Substitutions in a minibinder against a PQQ-binding-like beta-propeller repeat protein

The target is a PQQ-binding-like beta-propeller repeat protein from Alcaligenaceae.

Target sequence: GRGSGGGGGGGWRGGGGWRRGSAAQMVLAEGLVISGLPGGKLLAINSATGNVQWEGTVATPRGASDLERLTDVVGAPRIAGRLMCAVAYQGRIVCFDVSAGGRPIWAKDFSSASGMVIDDRFAYAPDQGSVVSAFALDSGNNVWKQAELKNRLLTAPALLGEAVAVGDFEGYVHFLSRSDGRLLARLSVGGGAIVSPPQTTSQGVLVQTGNGSLVMVRAN

Starting binder sequence: SKVDKNLSFLLLLFLVQSESGTEEERKIAREVLIKFIKHNANVDLSEEELDEIFAQKPFFEFVEKFYKKRKKAGDLTFELFVKELKEFIKKVQ

Predicted complex (target, then binder):
């Protein structure tokens, strides 16, 4: 834990609501500290000076002023080489060239409540209706969609071998082909809804259920 | 820009305190925050001095109050923040 100085959390969330709730995580790349901000933005800070190098936009509130305070970058931005990608709730999925000053290479309308993962070819994300899409990293073209899991409240995806793994509200982990999105397998892990992003490890994918159990899928 | 400096400070302050980050990430954020303060406020803080400032109960209240008030009023400048930050640090020392 920290020493002291944890006051003021609620107010920070309004304009700098980075302390609690949907806290964005830090990514280090190319001498930059990169993190999401409330309002659907990414900020890249020069690690040598602490000054802003660039600011990128993942989502912009549109016409519906009610949504302005709810739009967030979901999860950590993901890096593959010079590409950095992020996804927002009621916003976009966007990939940036880290060296190009925050201008997107591509962006598509897309809403995720859970987040995304990338590999060397594709970005993968469930939308808010639990339809999983894959987008080509270099263009944003939709490569495939998997809609058979609609309304299952999917977690952020994780990579495992040639599969994308997503957990759901009933305690299943589903494995989708990275190349075409077809369902490869479904495993019940027990213990209720999967409540945290699955984590890829050397032993498999680690998941946590609503009853507090930790389960390693594909390992002992 | 001057608005960018306020955002940079607040993001770094958040990252230093983030429970979702690793110990290594918080350490990097602290180092970057010290560099930010040196470059933008001309105050050279050790990690120990930064910890002493963070230990002051009113510090985070001061920061929150400053930014909420100035943002609402539309007169937020980083130079004004630096002036008030220096006064706060002086009282701690």
């Amino acid at each position: 834990g920290r020493g002291s100085g944890g006051g003021g959390g609620g107010g920070w969330r309004g304009g700098g609501g980075w302390r609690r709730g949907s806290a964005a995580q830090m990514v280090l790349a190319e001498g930059l500290v990169i993190s999401g901000l409330p309002g659907g933005k990414l900020l890249a800070i020069n690690s040598a000076t602490g000054n802003v190098q660039w600011e990128g936009t993942v989502a912009t509130p549109r016409g519906a002023s009610d949504l302005e305070r709810l739009t967030d970058v979901v999860g950590a931005p993901r890096i593959a080489g010079r590409l950095m990608c992020a996804v927002a709730y009621q916003g976009r999925i966007v990939c940036f060239d880290v060296s190009a000053g925050g201008r997107p290479i591509w962006a598509k309308d897309f809403s995720s409540a859970s987040g995304m993962v990338i590999d060397d070819r594709f970005a993968y994300a469930p939308d808010q209706g639990s339809v999983v899409s894959a987008f080509a990293l270099d263009s944003g073209n939709n490569v495939w969609k998997q809609a058979e899991l609609k309304n299952r409240l999917l977690t952020a995806p994780a990579l495992l071998g040639e599969a994308v793994a997503v957990g759901d509200f009933e305690g299943y982990v589903h494995f989708l082909s990275r190349s075409d999105g077809r369902l490869l397998a479904r495993l019940s892990v027990g213990g209720g809804a999967i409540v945290s992003p699955p984590q890829t490890t050397s032993q498999g994918v680690l998941v946590q259920t609503g009853n507090g159990s930790l389960v390693m899928v594909r390992a002992n | 820009s001057k608005v960018d400096k306020n955002l940079s400070f607040l993001l770094l302050l958040f990252l230093v305190q983030s429970e979702s980050g690793t110990e290594e990430e918080r350490k990097i954020a602290r180092e970057v925050l010290i560099k930010f303060i040196k470059h933008n406020a001309n105050v050279d803080l050790s990690e120990e001095e930064l910890d002493e400032i963070f230990a002051q109960k009113p510090f985070f209240e001061f920061v929150e109050k400053f930014y909420k008030k100035r943002k609402k009023a539309g007169d937020l400048t980083f130079e004004l923040f630096v002036k008030e930050l220096k006064e706060f640090i002086k009282k701690v020392q």

All structures and effects described here come from computation, not from experiment.

1. The mutant with binder Ser8 changed to Ala is predicted to preserve affinity. Ser8, in helix 1, hydrogen-bonds to the backbone of target Gly50, whereas Ala rests against target Ile45. The binder moves and also loses the backbone hydrogen bond from its Phe36 to target Thr49. Nonpolar contact may offset these losses. The starting design remains the parent, the best design so far.

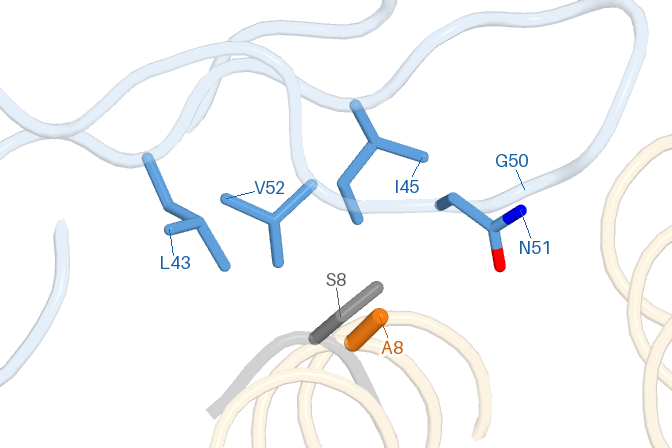
Ser8 to Ala near target Ile45 and Gly50, with the old side chain gray, the new one orange and target residues blue. Each close-up shows one of several predicted models, with close polar atoms joined by dashes; some don't hold up in repeat predictions, and the text doesn't count them.

2. The mutant with Glu19 to Arg and Ala55 to Ser, set against the parent, is a far weaker predicted binder. No reliable binding mode emerges. Neither original residue, in a loop and helix 3 respectively, holds a stable contact with the target, so the contacts leave this result unexplained.

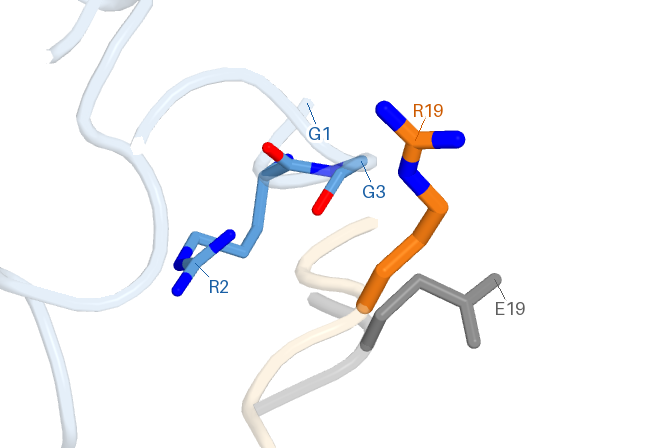
Glu19 to Arg, with target Gly1, Arg2 and Gly3.

3. The mutant with Leu12 to Met and Leu15 to Gly performs worse than the parent in the prediction. The two helix 1 leucines cover target Ile45 and Met26, respectively. In the new binding mode, Met12 only grazes target Ala24 and Ser35, and Gly15 holds nothing. Losing this hydrophobic contact is a plausible cause, and the parent stays.

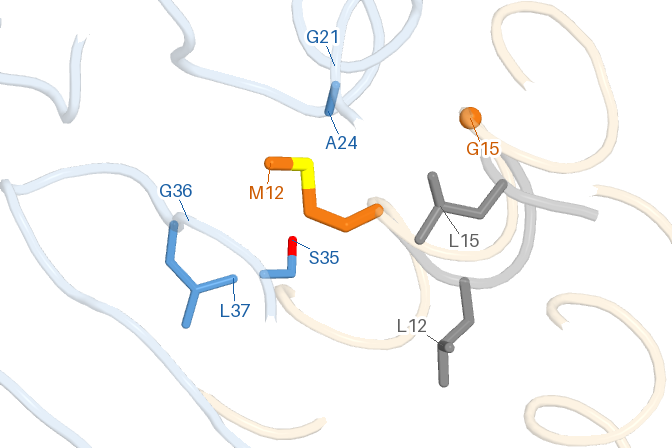
Leu12 to Met and Leu15 to Gly near target Ala24 and Ser35, with the old binder overlaid on the new pose.

4. With Leu7 to Val and Phe36 to Leu, the modelled complex is likely no tighter or looser than the parent's. Val7 sits more firmly against target Leu43. Leu36, in helix 2, stays on target Gly50 but lacks the backbone bond to target Thr49. As the binder moves, its Tyr67 meets target Trp18 and its Leu10 leaves target Trp12. Gains and losses may cancel, and neither substitution is kept.

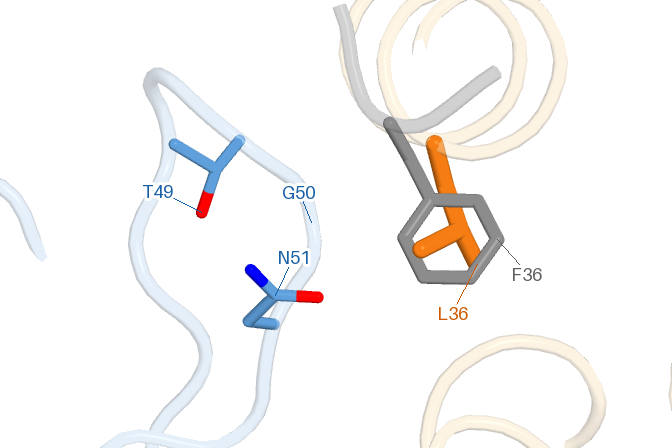
Phe36 to Leu beside target Thr49, Gly50 and Asn51.

5. With Val16 to Ile, the mutant is predicted to rank far below the parent. It cannot be placed on the target with confidence. Val16 has no lasting target contact, so the interface offers no explanation, though the extra methyl group might disturb the binder's own core.

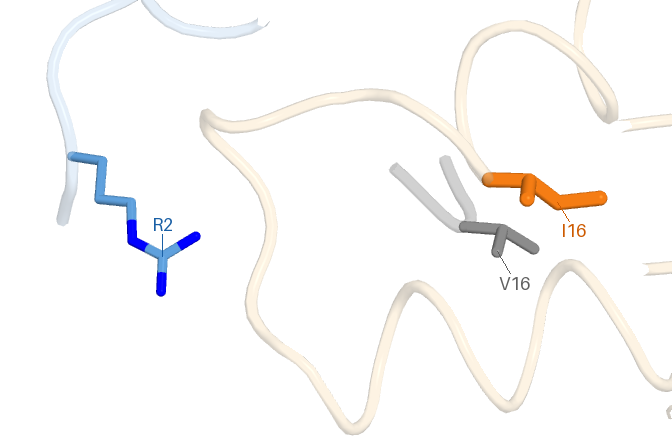
Val16 to Ile, with target Arg2.

6. The mutant with Leu15 to Gly alone is predicted to lower affinity greatly. Leu15 lies against target Met26, and without it no dependable complex forms in the model. Glycine removes the side chain and tends to destabilize helices, and either effect could contribute here and in mutant 3.

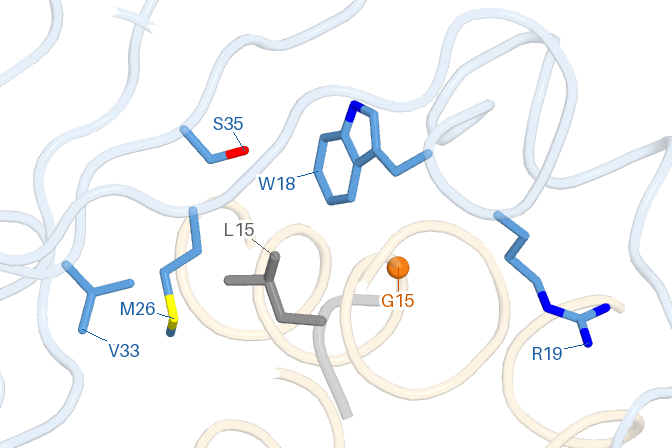
Leu15 to Gly near target Met26, Val33 and Ser35, with the mutant overlaid on the parent's pose.

7. The mutant carrying Ala29 to Leu and Val32 to Ile is expected to bind far more weakly than the parent. In helix 2, Ala29 brushes target Met26 and Val32 rests on target Ser47. The mutant has no well-defined placement. Larger side chains may crowd this face, although their separate effects are unknown.

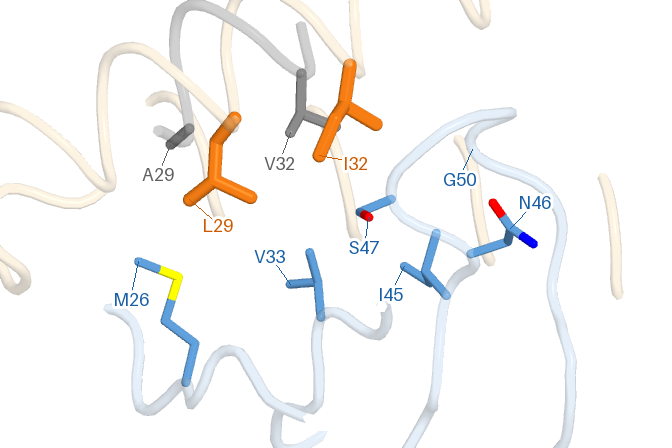
Ala29 to Leu and Val32 to Ile near target Met26, Val33 and Ser47.

8. The mutant with Ser20 to Glu and Phe36 to Leu is predicted to outperform the parent. Loop residue 20 stays at the margin, with Glu just reaching target Ala24. Leu36 retains both the Gly50 contact and the Thr49 backbone bond on the target. The binder resettles, adding contacts from its Ser8 to target Ile45 and its Lys35 to target Thr49. This closer fit may explain the gain, which belongs to the pair. The mutant becomes the parent.

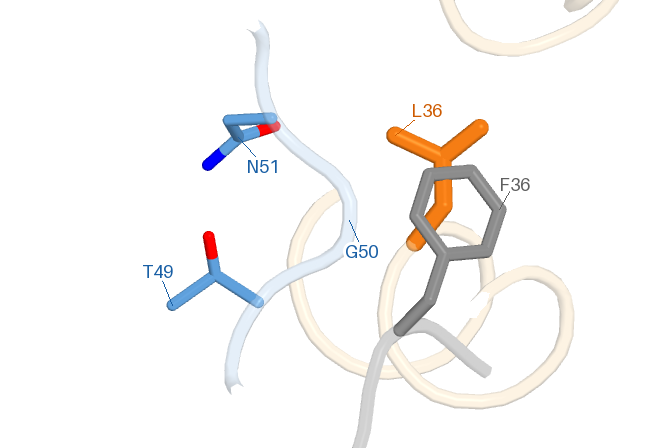
Phe36 to Leu against target Thr49, Gly50 and Asn51.

9. With Glu20 to Lys and Glu64 to Gly, the predicted complex is about as tight as the parent's. Lys20 remains peripheral, skimming target Ala23 and Gln25, and helix 4 loses a faint contact with target Gly8 to Gly10. Binder Phe14 and Leu15 leave target Ala24, Leu15 reaches target Ser35, and binder Asp4 nears the like-charged target Glu55. Neither glutamate seems essential, and the parent is unchanged.

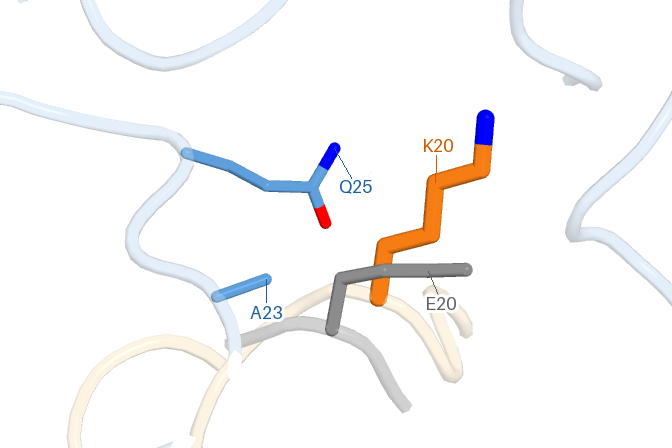
Glu20 to Lys near target Ala23 and Gln25, with the old binder overlaid on the new pose.

10. With Lys5 to Arg and Leu10 to Val, the mutant likely ranks alongside the parent in predicted binding. Arg5 gives up a faint touch on target Asn51, and position 10 has no stable contact before or after. These conservative changes probably have little to disrupt, and they are not retained.

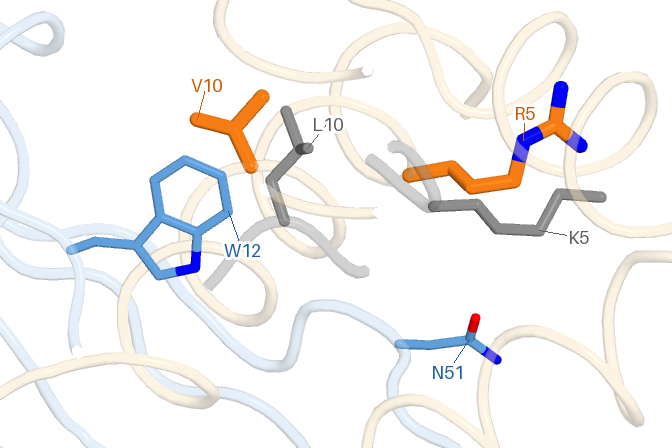
Lys5 to Arg and Leu10 to Val, with target Trp12 and Asn51.

11. The mutant with Leu11 to Phe and Lys35 to Asp is predicted to reduce affinity sharply. Leu11 nestles among target strand residues Ser35, Leu37, Leu43 and Ile45, while Lys35 lies along target Ala48 and Thr49. No convincing binding mode remains. The ring may be too bulky, or the short, acidic Asp may be a poor replacement for lysine's long chain.

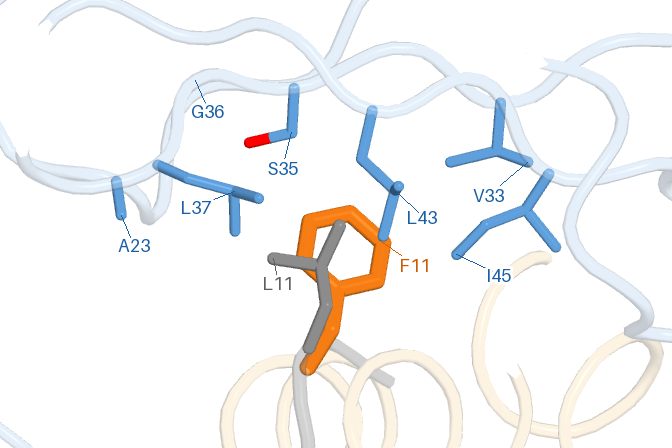
Leu11 to Phe among target Ser35, Leu37, Leu43 and Ile45, with the mutant overlaid on the parent's pose.

12. The mutant with Lys35 to Arg and Ala55 to Ile is a predicted equivalent of the parent. Arg35 keeps the contacts with target Ala48 and Thr49 and hydrogen-bonds to the backbone of target Ser47, while Ile55 stays off the interface. Binder Gln17 and Val63 also reach target Trp12, and binder Leu36 reaches target Asn51. Extra contacts do not guarantee a gain, and the parent stays.

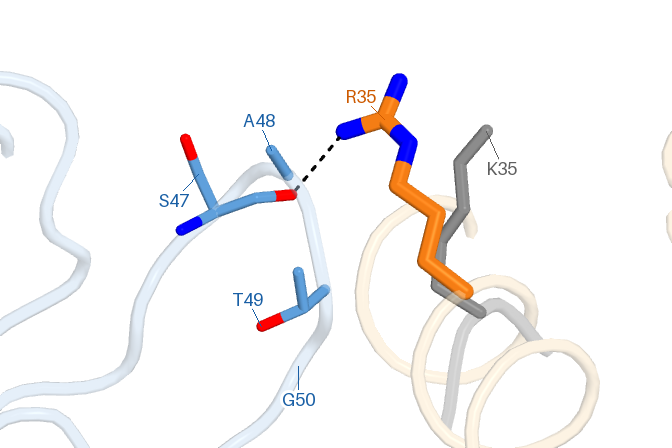
Lys35 to Arg beside target Ser47, Ala48 and Thr49.

13. The mutant with Lys5 to Glu and Leu36 to Ile performs far worse than the parent in the model. Its position on the target is uncertain. Lys5 hardly reaches target Asn51, but Leu36 holds the target's Thr49–Gly50 loop. Isoleucine branches next to the backbone and might hinder that close approach, though the charge reversal could also matter.

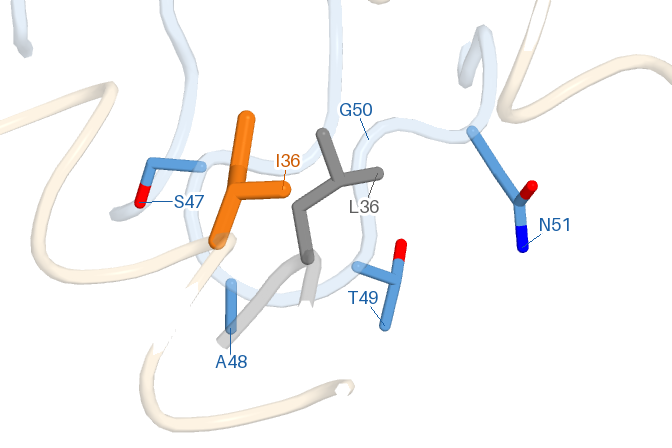
Leu36 to Ile beside the target loop from Ser47 to Asn51.

14. With Phe14 to Arg, the complex is predicted to be tighter than the parent's. Phe14, in helix 1, leans on target Trp12 and Ala24, whereas Arg hydrogen-bonds to the backbone of target Gly36. The binder shifts so that its Leu15 trades target Ala24 for Gln25, and its Glu25 contacts that glutamine and bonds to its backbone. A long hydrogen-bond donor appears to suit this strand. Arg14 is carried forward.

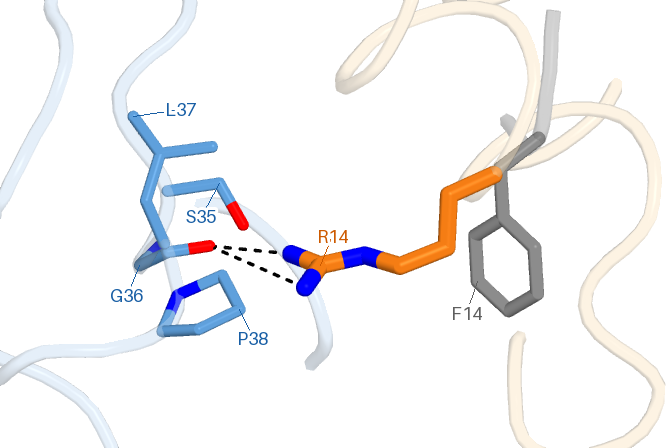
Phe14 to Arg near target Ser35, Gly36 and Leu37, with the old binder overlaid on the new pose.

15. With Leu12 to Pro and Leu36 to Ile, the mutant is expected to rank far below the parent. Leu12 covers target Ile45 and Leu36 holds target Thr49 and Gly50, but the mutant yields no trustworthy placement. Proline probably disrupts helix 1, and Ile36 is shared with mutant 13, so either could be responsible.

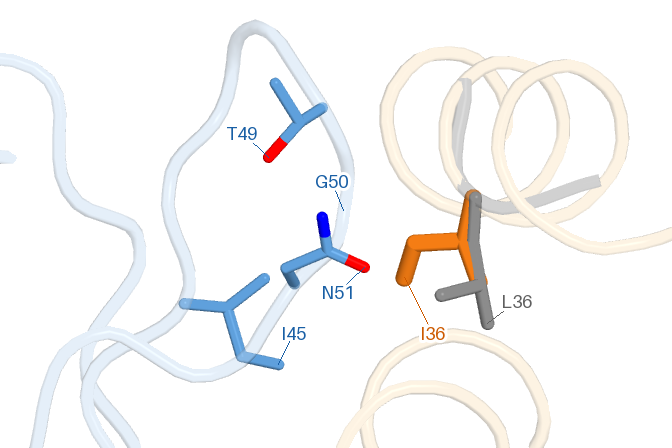
Leu36 to Ile near target Thr49 and Gly50, with the mutant overlaid on the parent's pose.

16. The mutant with Leu11 to Thr and Leu15 to Ile is predicted to enhance affinity. Thr11 keeps only target Ile45 from leucine's former partners, and Ile15 still lies against target Gln25 and Met26. Binder Arg14 gains a hydrogen bond to target Ser35, binder Ser18 gains one to target Gln25, and binder Leu7 settles on target Leu43, while binder Ile28 leaves target Leu28. The smaller residue 11 may make room for its neighbors, but neither substitution is tested alone. Both enter the parent.

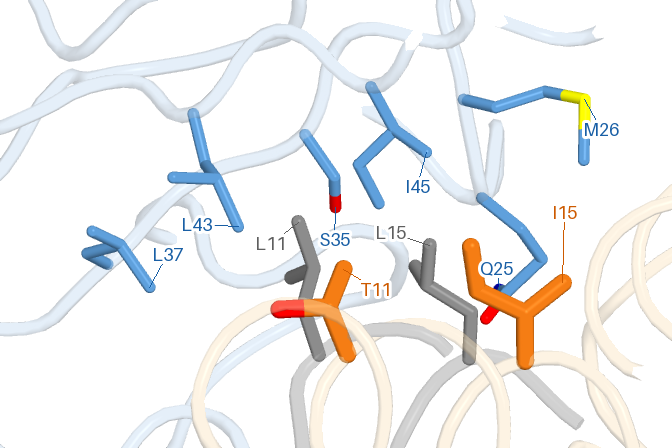
Leu11 to Thr and Leu15 to Ile near target Gln25, Met26 and Ile45, with the old binder overlaid on the new pose.

17. The mutant with Glu20 to Ser, set against the parent, is an equivalent binder by prediction. Glu20 only skims target Ala23 and Gln25, while the restored serine hydrogen-bonds to that Gln25. An exposed bond may be worth little in competition with water, and Glu20 stays.

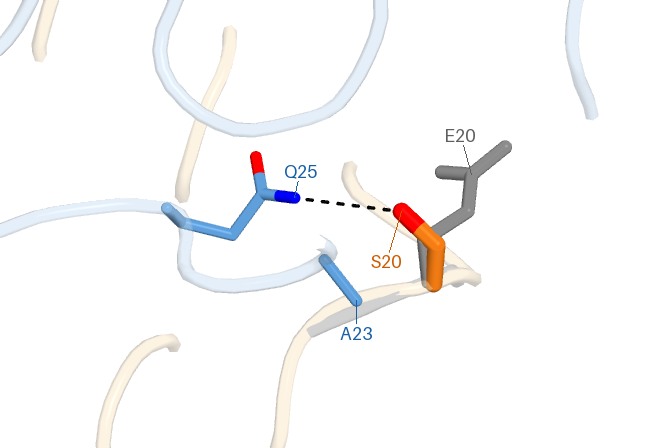
Glu20 to Ser beside target Ala23 and Gln25.

18. The mutant with Ile28 to Leu and Leu36 to Val is predicted to perform far worse than the parent. The new leucine keeps target Met26 and adds target Leu28, but Val36 loses the backbone bond to target Thr49. The binder moves, breaking contacts of its Leu12, Arg14 and Ile15 with target Ile45, Ser35 and Gln25, respectively. Branching near the backbone at position 36 is again a suspect, though never isolated.

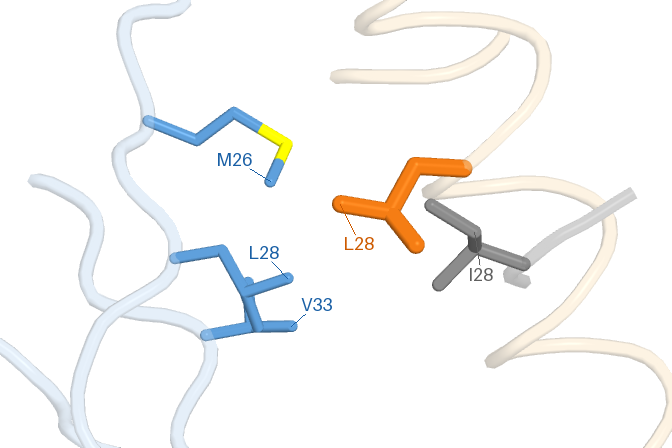
Ile28 to Leu near target Met26, Leu28 and Val33.

The best design is mutant 16, which has a confidently modelled interface and is predicted to bind far better than the start. It carries Leu11 to Thr, Phe14 to Arg, Leu15 to Ile, Ser20 to Glu and Phe36 to Leu.

Final binder sequence: SKVDKNLSFLTLLRIVQSEEGTEEERKIAREVLIKLIKHNANVDLSEEELDEIFAQKPFFEFVEKFYKKRKKAGDLTFELFVKELKEFIKKVQ

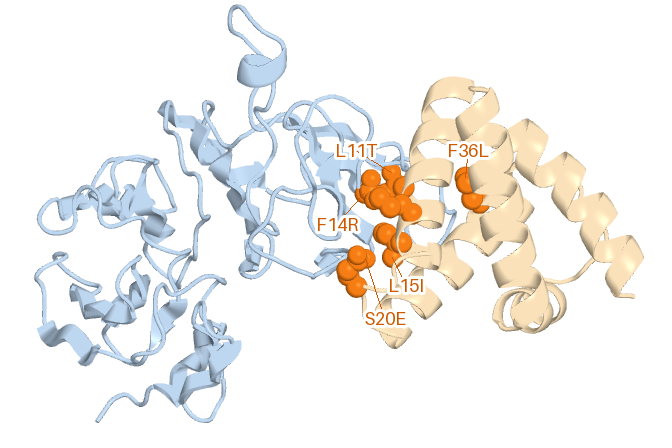
The final complex, with the target pale blue, the binder pale orange and side chains that differ from the start as orange spheres.

For this target, the predictions favor a binder that engages through helices 1 and 2. On helix 1, Leu7, Thr11 and Leu12 cover target Leu43 and Ile45, and Ile15 supplies an aliphatic side chain for target Gln25 and Met26. Arg14, the only substitution to give a predicted gain on its own, bonds to target Ser35 and Gly36. Polar binder residues Ser18 and Glu25 hold target Gln25. On helix 2, Val32, a long basic residue at 35, Leu36, His39 and Asn40 follow the target loop from Ser47 to Asn51. Binder position 20 tolerates varied polar residues.

The predictions argue against Gly at binder position 15 and Ile at 16. With less certainty, because they appear only in pairs, they also disfavor Ile or Val at 36, Phe at 11, Pro at 12, Arg at 19, Asp at 35 and added bulk at 29 and 32.